# Designing a minibinder against TusC

The target is sulfurtransferase complex subunit TusC from Alteromonadaceae.

Target sequence: MATLLIRQTHSPYDSSDASEGLDFALGATNFGHNVIVLFSGRGVLQLLNNQAPPAGTKNHAKRLNLLPLYDIEKCYVCSRSLTDFFPAALSDPTLLMNVVKPIETKEIASLLSQVDHVVTF

Starting binder: GFHYMYFRLKHNAEAREVLLLILQEAYRQIMEEASRDPRFRRIFEEAVRESVYSEGEYLEILASDPSKLSDEELSELHNFLAYAYERIQRAKAQ

This is the structural model for those sequences.
Amino acid sequence: MATLLIRQTHSPYDSSDASEGLDFALGATNFGHNVIVLFSGRGVLQLLNNQAPPAGTKNHAKRLNLLPLYDIEKCYVCSRSLTDFFPAALSDPTLLMNVVKPIETKEIASLLSQVDHVVTF
Amino acid sequence: GFHYMYFRLKHNAEAREVLLLILQEAYRQIMEEASRDPRFRRIFEEAVRESVYSEGEYLEILASDPSKLSDEELSELHNFLAYAYERIQRAKAQ
């Protein structure tokens, strides 16, 4: 058993990285590994709570609700990145998907030192 | 439970390396269990027969440089091992 951290650093619609990282995290659960997901940088834009995306686009935010179904319960968002890229969510939590918890830079550093593998998307 | 996956990792060398490490360890664990109990050996052999590649081909994929593997090869190796692993865990619980 290993602990894996999947770092999501891209916005959901600029490239396929966000979708690829989600698929990797979901697939990594198949062997009893602990999977942690961390949204940072522009990756925090994946967390905009949007129930009706534009026609013709895949609803990536809706797919993030798969994480708890795959037993991925440790999903974090970097608070500094929220300040930098999505500051409205700091004052209005309803704008942010509820699958994540904010985490501070010091706690992220501690978390990164404890996991067996970090994979960035 | 078992979840079929198709990975798109062509442009993420780090992800391919970590995935292959995970799969190598899963294979090692499955083979260790199969060596100790014929039920698990049969499960493994059935999983190979139900999959896309031969056991020899899977061994070649497991030994490969991850930069040379296709998304299909990594995905099929993952799905084969995940299926075999899930069935062995279920059999152990019985």

Every structure and binding outcome here is predicted, not measured.

## 1. Mutant A15->Y

Problem: Binder A15 sits against target F24 and F121. Does A15->Y bind more tightly than the starting design, our first template?

Solution: No, far less tightly by prediction, so the template stays. No reliable binding pose emerges, suggesting that tyrosine cannot fit beside these rings.

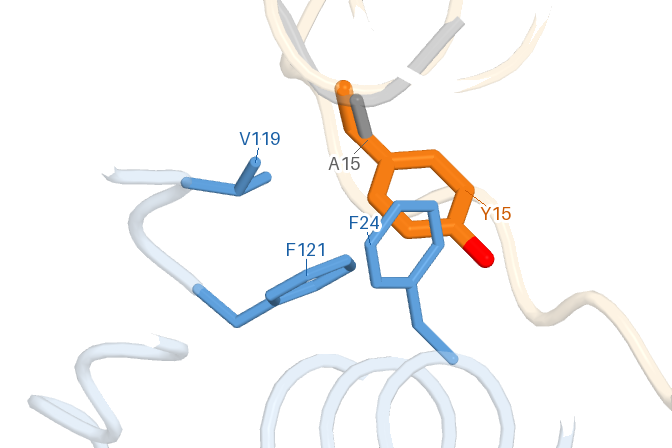
A15->Y overlaid on the template's pose, with the old side chain gray, the new one orange, and target F24, V119 and F121 blue. These views use one predicted model apiece and draw its polar contacts as dashes; the discussion ignores those that don't recur across predictions.

## 2. Mutant F7->R

Problem: Binder loop residue F7 touches target F24 and G27. Is F7->R bad news for binding?

Solution: Yes, predicted binding weakens. Arginine loses both contacts and makes a backbone hydrogen bond to target E20. Binder Y4 gains target G27, but binder H3 and M5 lose contacts. The ring probably anchors this loop.

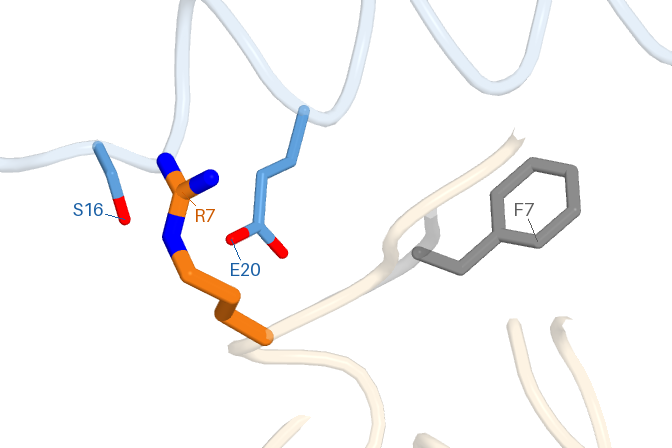
F7->R near target S16 and E20, with the old binder overlaid on the new pose.

## 3. Mutant A82->N

Problem: Binder A82, in helix 4, meets target N30 and F31. Suppose A82->N is introduced: what happens to binding?

Solution: Little change is predicted, and the template stays. Asparagine keeps both contacts, so it seems to fit, although binder H3 loses its backbone hydrogen bond to target N30.

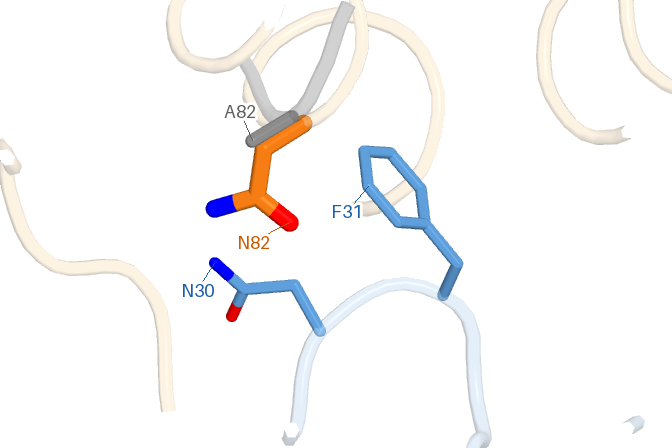
A82->N beside target N30 and F31.

## 4. Mutant E14->V

Problem: Binder E14, in helix 1, touches target V119 and hydrogen-bonds to the target backbone at T120. Does E14->V bind more tightly than the template?

Solution: No, modelled binding is essentially unchanged. Valine only grazes target V118, suggesting that glutamate's contacts add little net benefit.

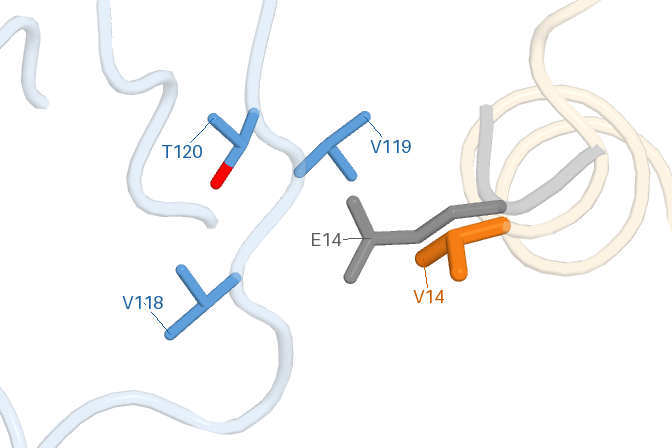
E14->V beside target V118, V119 and T120.

## 5. Mutant F2->H

Problem: Binder loop residue F2 just brushes target N30. How would binding shift with F2->H?

Solution: It is not expected to shift. Histidine is equally peripheral, which may explain the tolerance. Binder H3 again loses its bond to target N30.

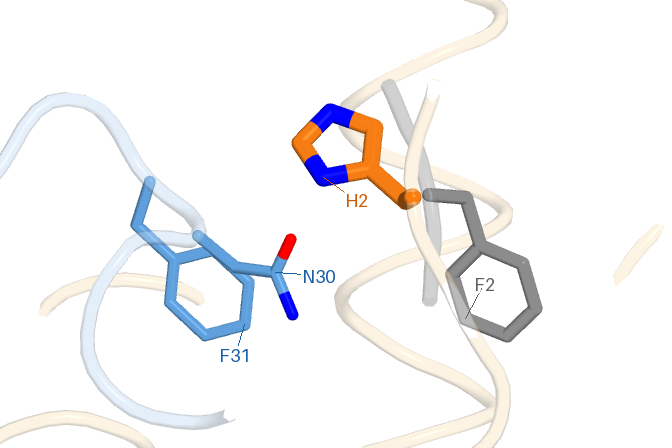
F2->H near target N30 and F31.

## 6. Mutant L19->Q

Problem: Binder L19, in helix 1, rests on target F24. Is L19->Q going to bind worse?

Solution: No, it is predicted to bind better and becomes the template. Glutamine still touches F24, and its polar tip may suit a partly exposed site. Binder M5, F7 and H78 gain packing against target L26, D23 and G27 respectively. Binder H3 loses its contacts, and H78 its hydrogen bond to the target's G27 backbone.

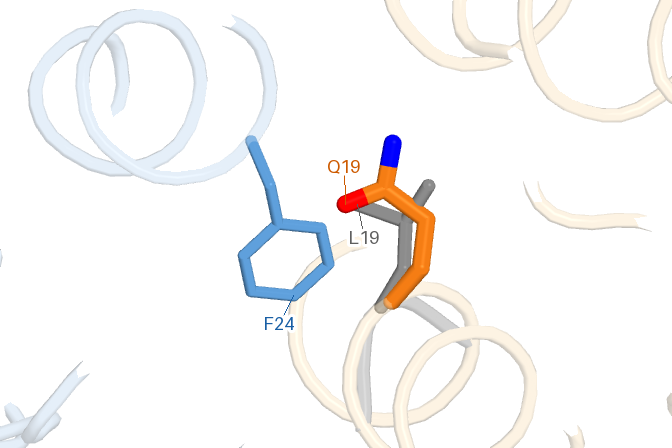
L19->Q beside target F24.

## 7. Mutant A15->W

Problem: Binder A15 points from helix 1 toward target F24 and F121. Does A15->W bind more tightly than the new template?

Solution: No, predicted binding is far weaker, with no dependable pose. Like tyrosine, tryptophan probably overfills the space.

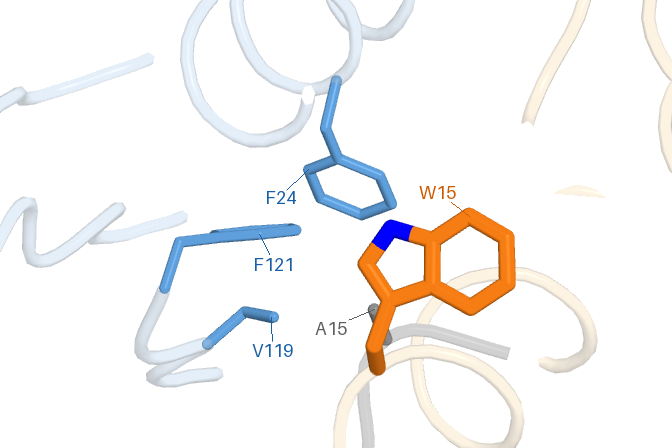
A15->W with target F24, V119 and F121.

## 8. Mutant S64->Q

Problem: Binder loop residue S64 has no lasting contact with the target. Does S64->Q spell trouble for binding?

Solution: Yes, computed binding is worse. Glutamine makes no consistent contact either, so the interface does not explain the loss.

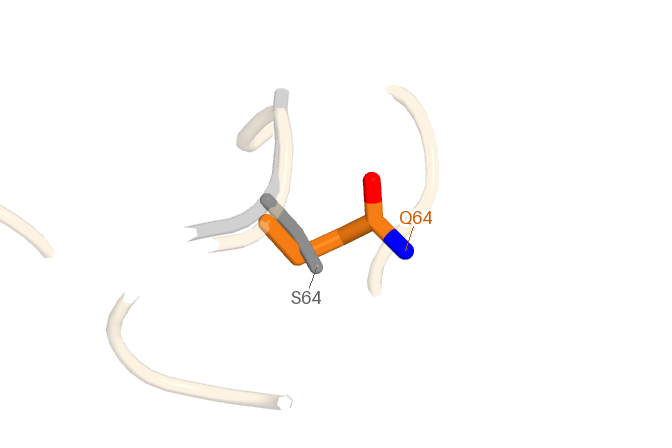
S64->Q, with no target residue near enough to draw.

## 9. Mutant E14->Q

Problem: Binder E14 touches target V119 and bonds to the T120 backbone. Suppose it undergoes E14->Q: what happens?

Solution: Predicted binding hardly changes, and the template keeps glutamate. Glutamine hydrogen-bonds to the target backbone at V118 and T120. The negative charge appears dispensable, as it does with valine.

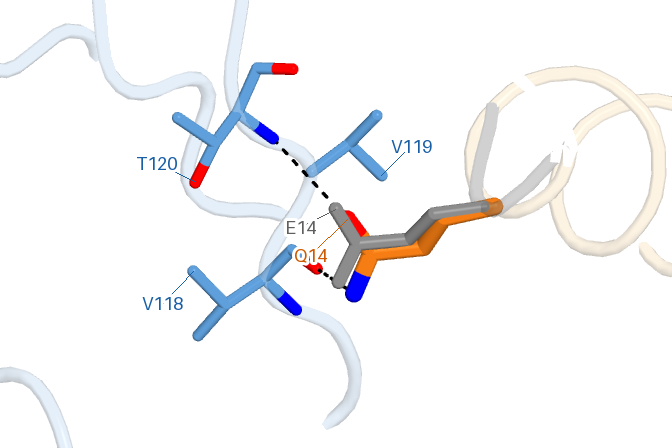
E14->Q beside target V118, V119 and T120.

## 10. Mutant H78->L

Problem: Binder H78, in helix 4, lies against target G27 and F31 and hydrogen-bonds to target N30. Does H78->L hold the target more tightly than the template?

Solution: No, modelled binding is much weaker. Leucine retains only the F31 contact. Its side chain cannot hydrogen-bond, so histidine's polarity and flat shape probably matter.

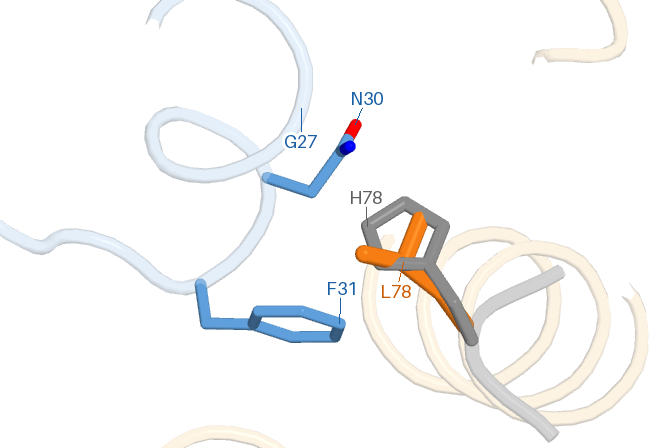
H78->L with target G27, N30 and F31.

## 11. Mutant L9->F

Problem: Binder loop residue L9 nestles against target F24 and F121. How would binding respond to L9->F?

Solution: It is predicted to weaken. Phenylalanine keeps both contacts and adds target E20, while binder H3 regains target N30 and Y70. However, binder F7 loses target F24 and binder R8 loses target E20, suggesting that the ring displaces its neighbours.

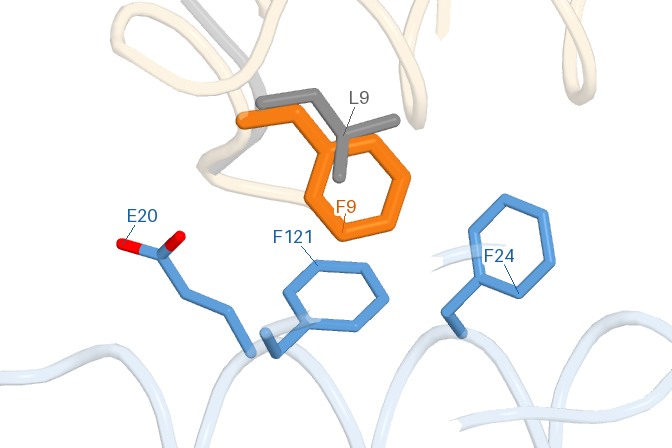
L9->F with target E20, F24 and F121.

## 12. Mutant A15->G

Problem: The methyl group of binder A15 meets target F24 and F121. Will A15->G bind worse?

Solution: Yes, far worse in the prediction. Glycine holds no stable contact, and the binder shifts position. Removing the methyl probably leaves a gap and may loosen helix 1, so alanine seems to match the available space.

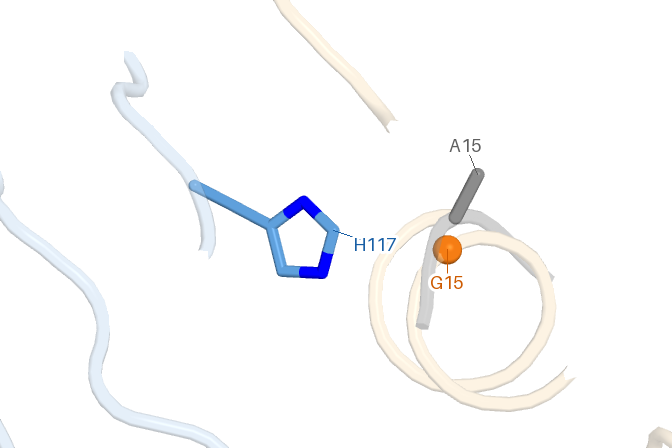
A15->G with target H117, the old binder overlaid on the new pose.

## 13. Mutant Q19->K

Problem: Binder Q19 lies against target F24. Does Q19->K bind more tightly than the template does?

Solution: Yes, predicted binding is tighter, and this mutant becomes the template. Lysine keeps the F24 contact, and binder H78 adds packing against target N30. Like glutamine, lysine may lay its hydrocarbon stem on the ring while its tip reaches water.

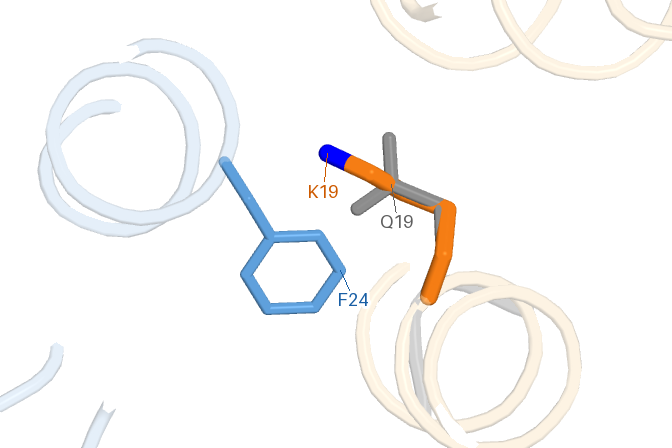
Q19->K beside target F24.

## 14. Mutant L21->Q

Problem: Binder L21, in helix 1, only skims target H117. Is L21->Q bad news for binding?

Solution: It is predicted to be neither good nor bad, and is not kept. Glutamine's contact is just as faint, so this position probably contributes little.

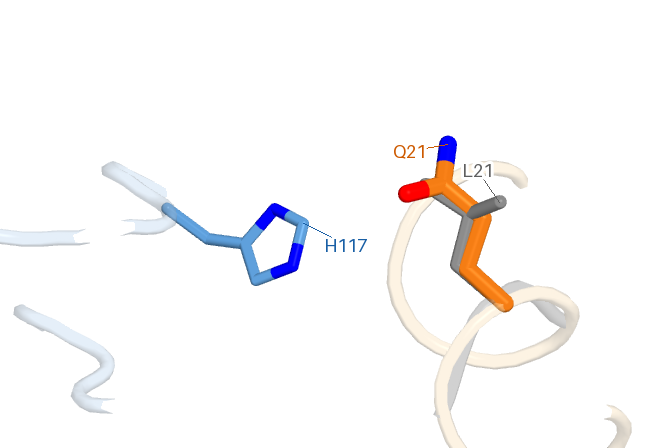
L21->Q near target H117.

## 15. Mutant I22->L

Problem: Binder I22, in helix 1, contacts target L4, F31 and H33. If I22->L is introduced, what happens to binding?

Solution: Little change is expected. Leucine keeps L4 and H33 but loses F31. A similarly sized hydrophobic side chain apparently suffices.

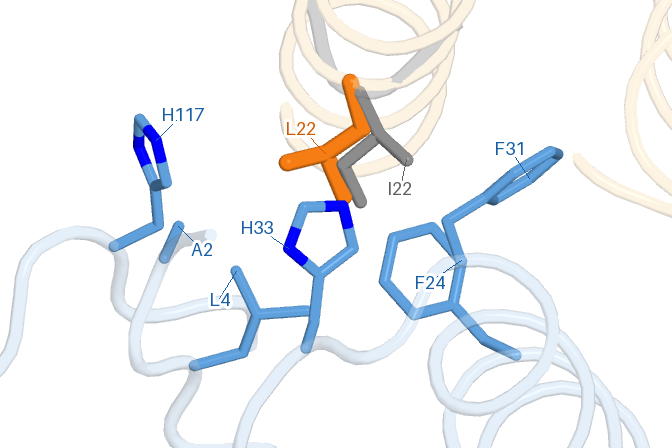
I22->L among target L4, F24, F31 and H33.

## 16. Mutant A26->M

Problem: Binder A26, in helix 1, abuts target F31. Does A26->M bind more tightly than the template?

Solution: No, computed binding is far weaker, and no convincing pose is found. Methionine is probably too long for this close approach.

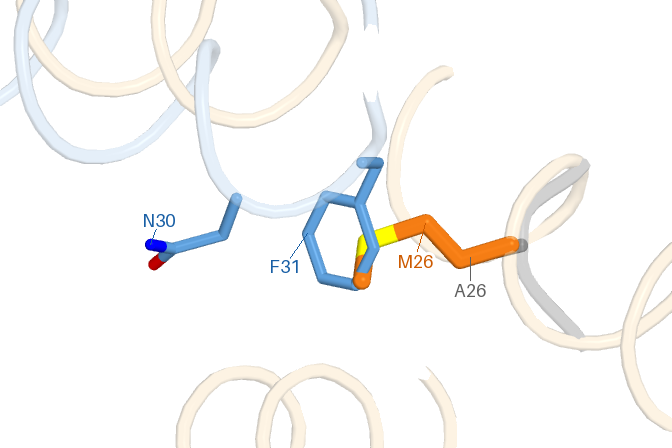
A26->M overlaid on the template's pose, near target N30 and F31.

## 17. Mutant Y85->F

Problem: Binder Y85, in helix 4, leans on target F31 and hydrogen-bonds to its backbone. How would binding shift with Y85->F?

Solution: No real shift is predicted, and the template stays. Phenylalanine loses the bond but keeps the packing, suggesting that the hydroxyl is optional.

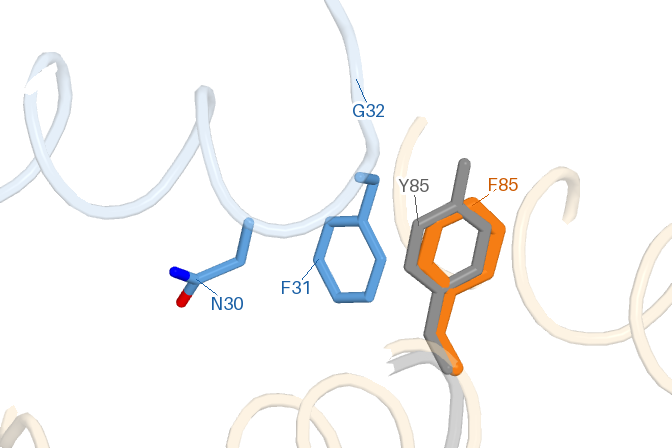
Y85->F beside target N30, F31 and G32.

## The resulting design

The best design is the template from mutant 13: GFHYMYFRLKHNAEAREVKLLILQEAYRQIMEEASRDPRFRRIFEEAVRESVYSEGEYLEILASDPSKLSDEELSELHNFLAYAYERIQRAKAQ

Two successive swaps amount to one change, L19->K. The design is predicted to bind better than the start, with a confidently modelled interface.

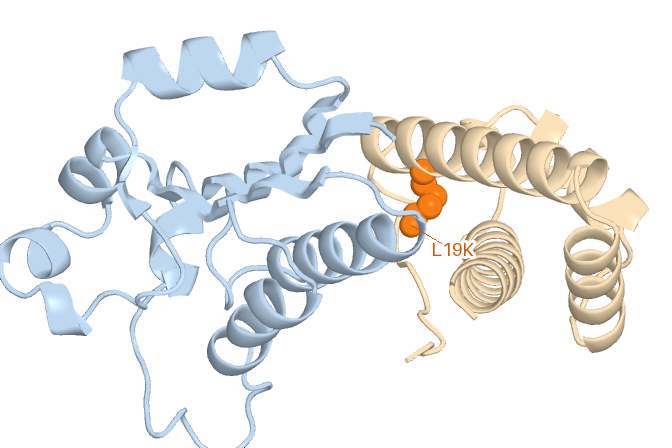
The final complex, with the target pale blue, the binder pale orange and the L19->K side chain as orange spheres.

## What does this target want from a binder?

The predictions favor close packing around target F24, F121 and F31. Binder F7, L9 and A15 cover the first two rings, while binder V18 meets target F24, H117 and V119. Binder I22, L23, A26, H78, L81, A82 and Y85 surround target F31.

On the binder, they favor phenylalanine at 7, leucine at 9, alanine at 15 and 26, and histidine at 78, where it hydrogen-bonds to target N30. Position 19 prefers a long side chain with a polar tip, lysine being the best tried. Either isoleucine or leucine serves at 22, and tyrosine or phenylalanine at 85. Positions 2, 14, 21 and 82 tolerate the swaps tested.

The largest predicted losses come from bulk at 15 or 26, glycine at 15 and leucine at 78. Arginine at 7, phenylalanine at 9 and, for unclear reasons, glutamine at 64 are also disfavored.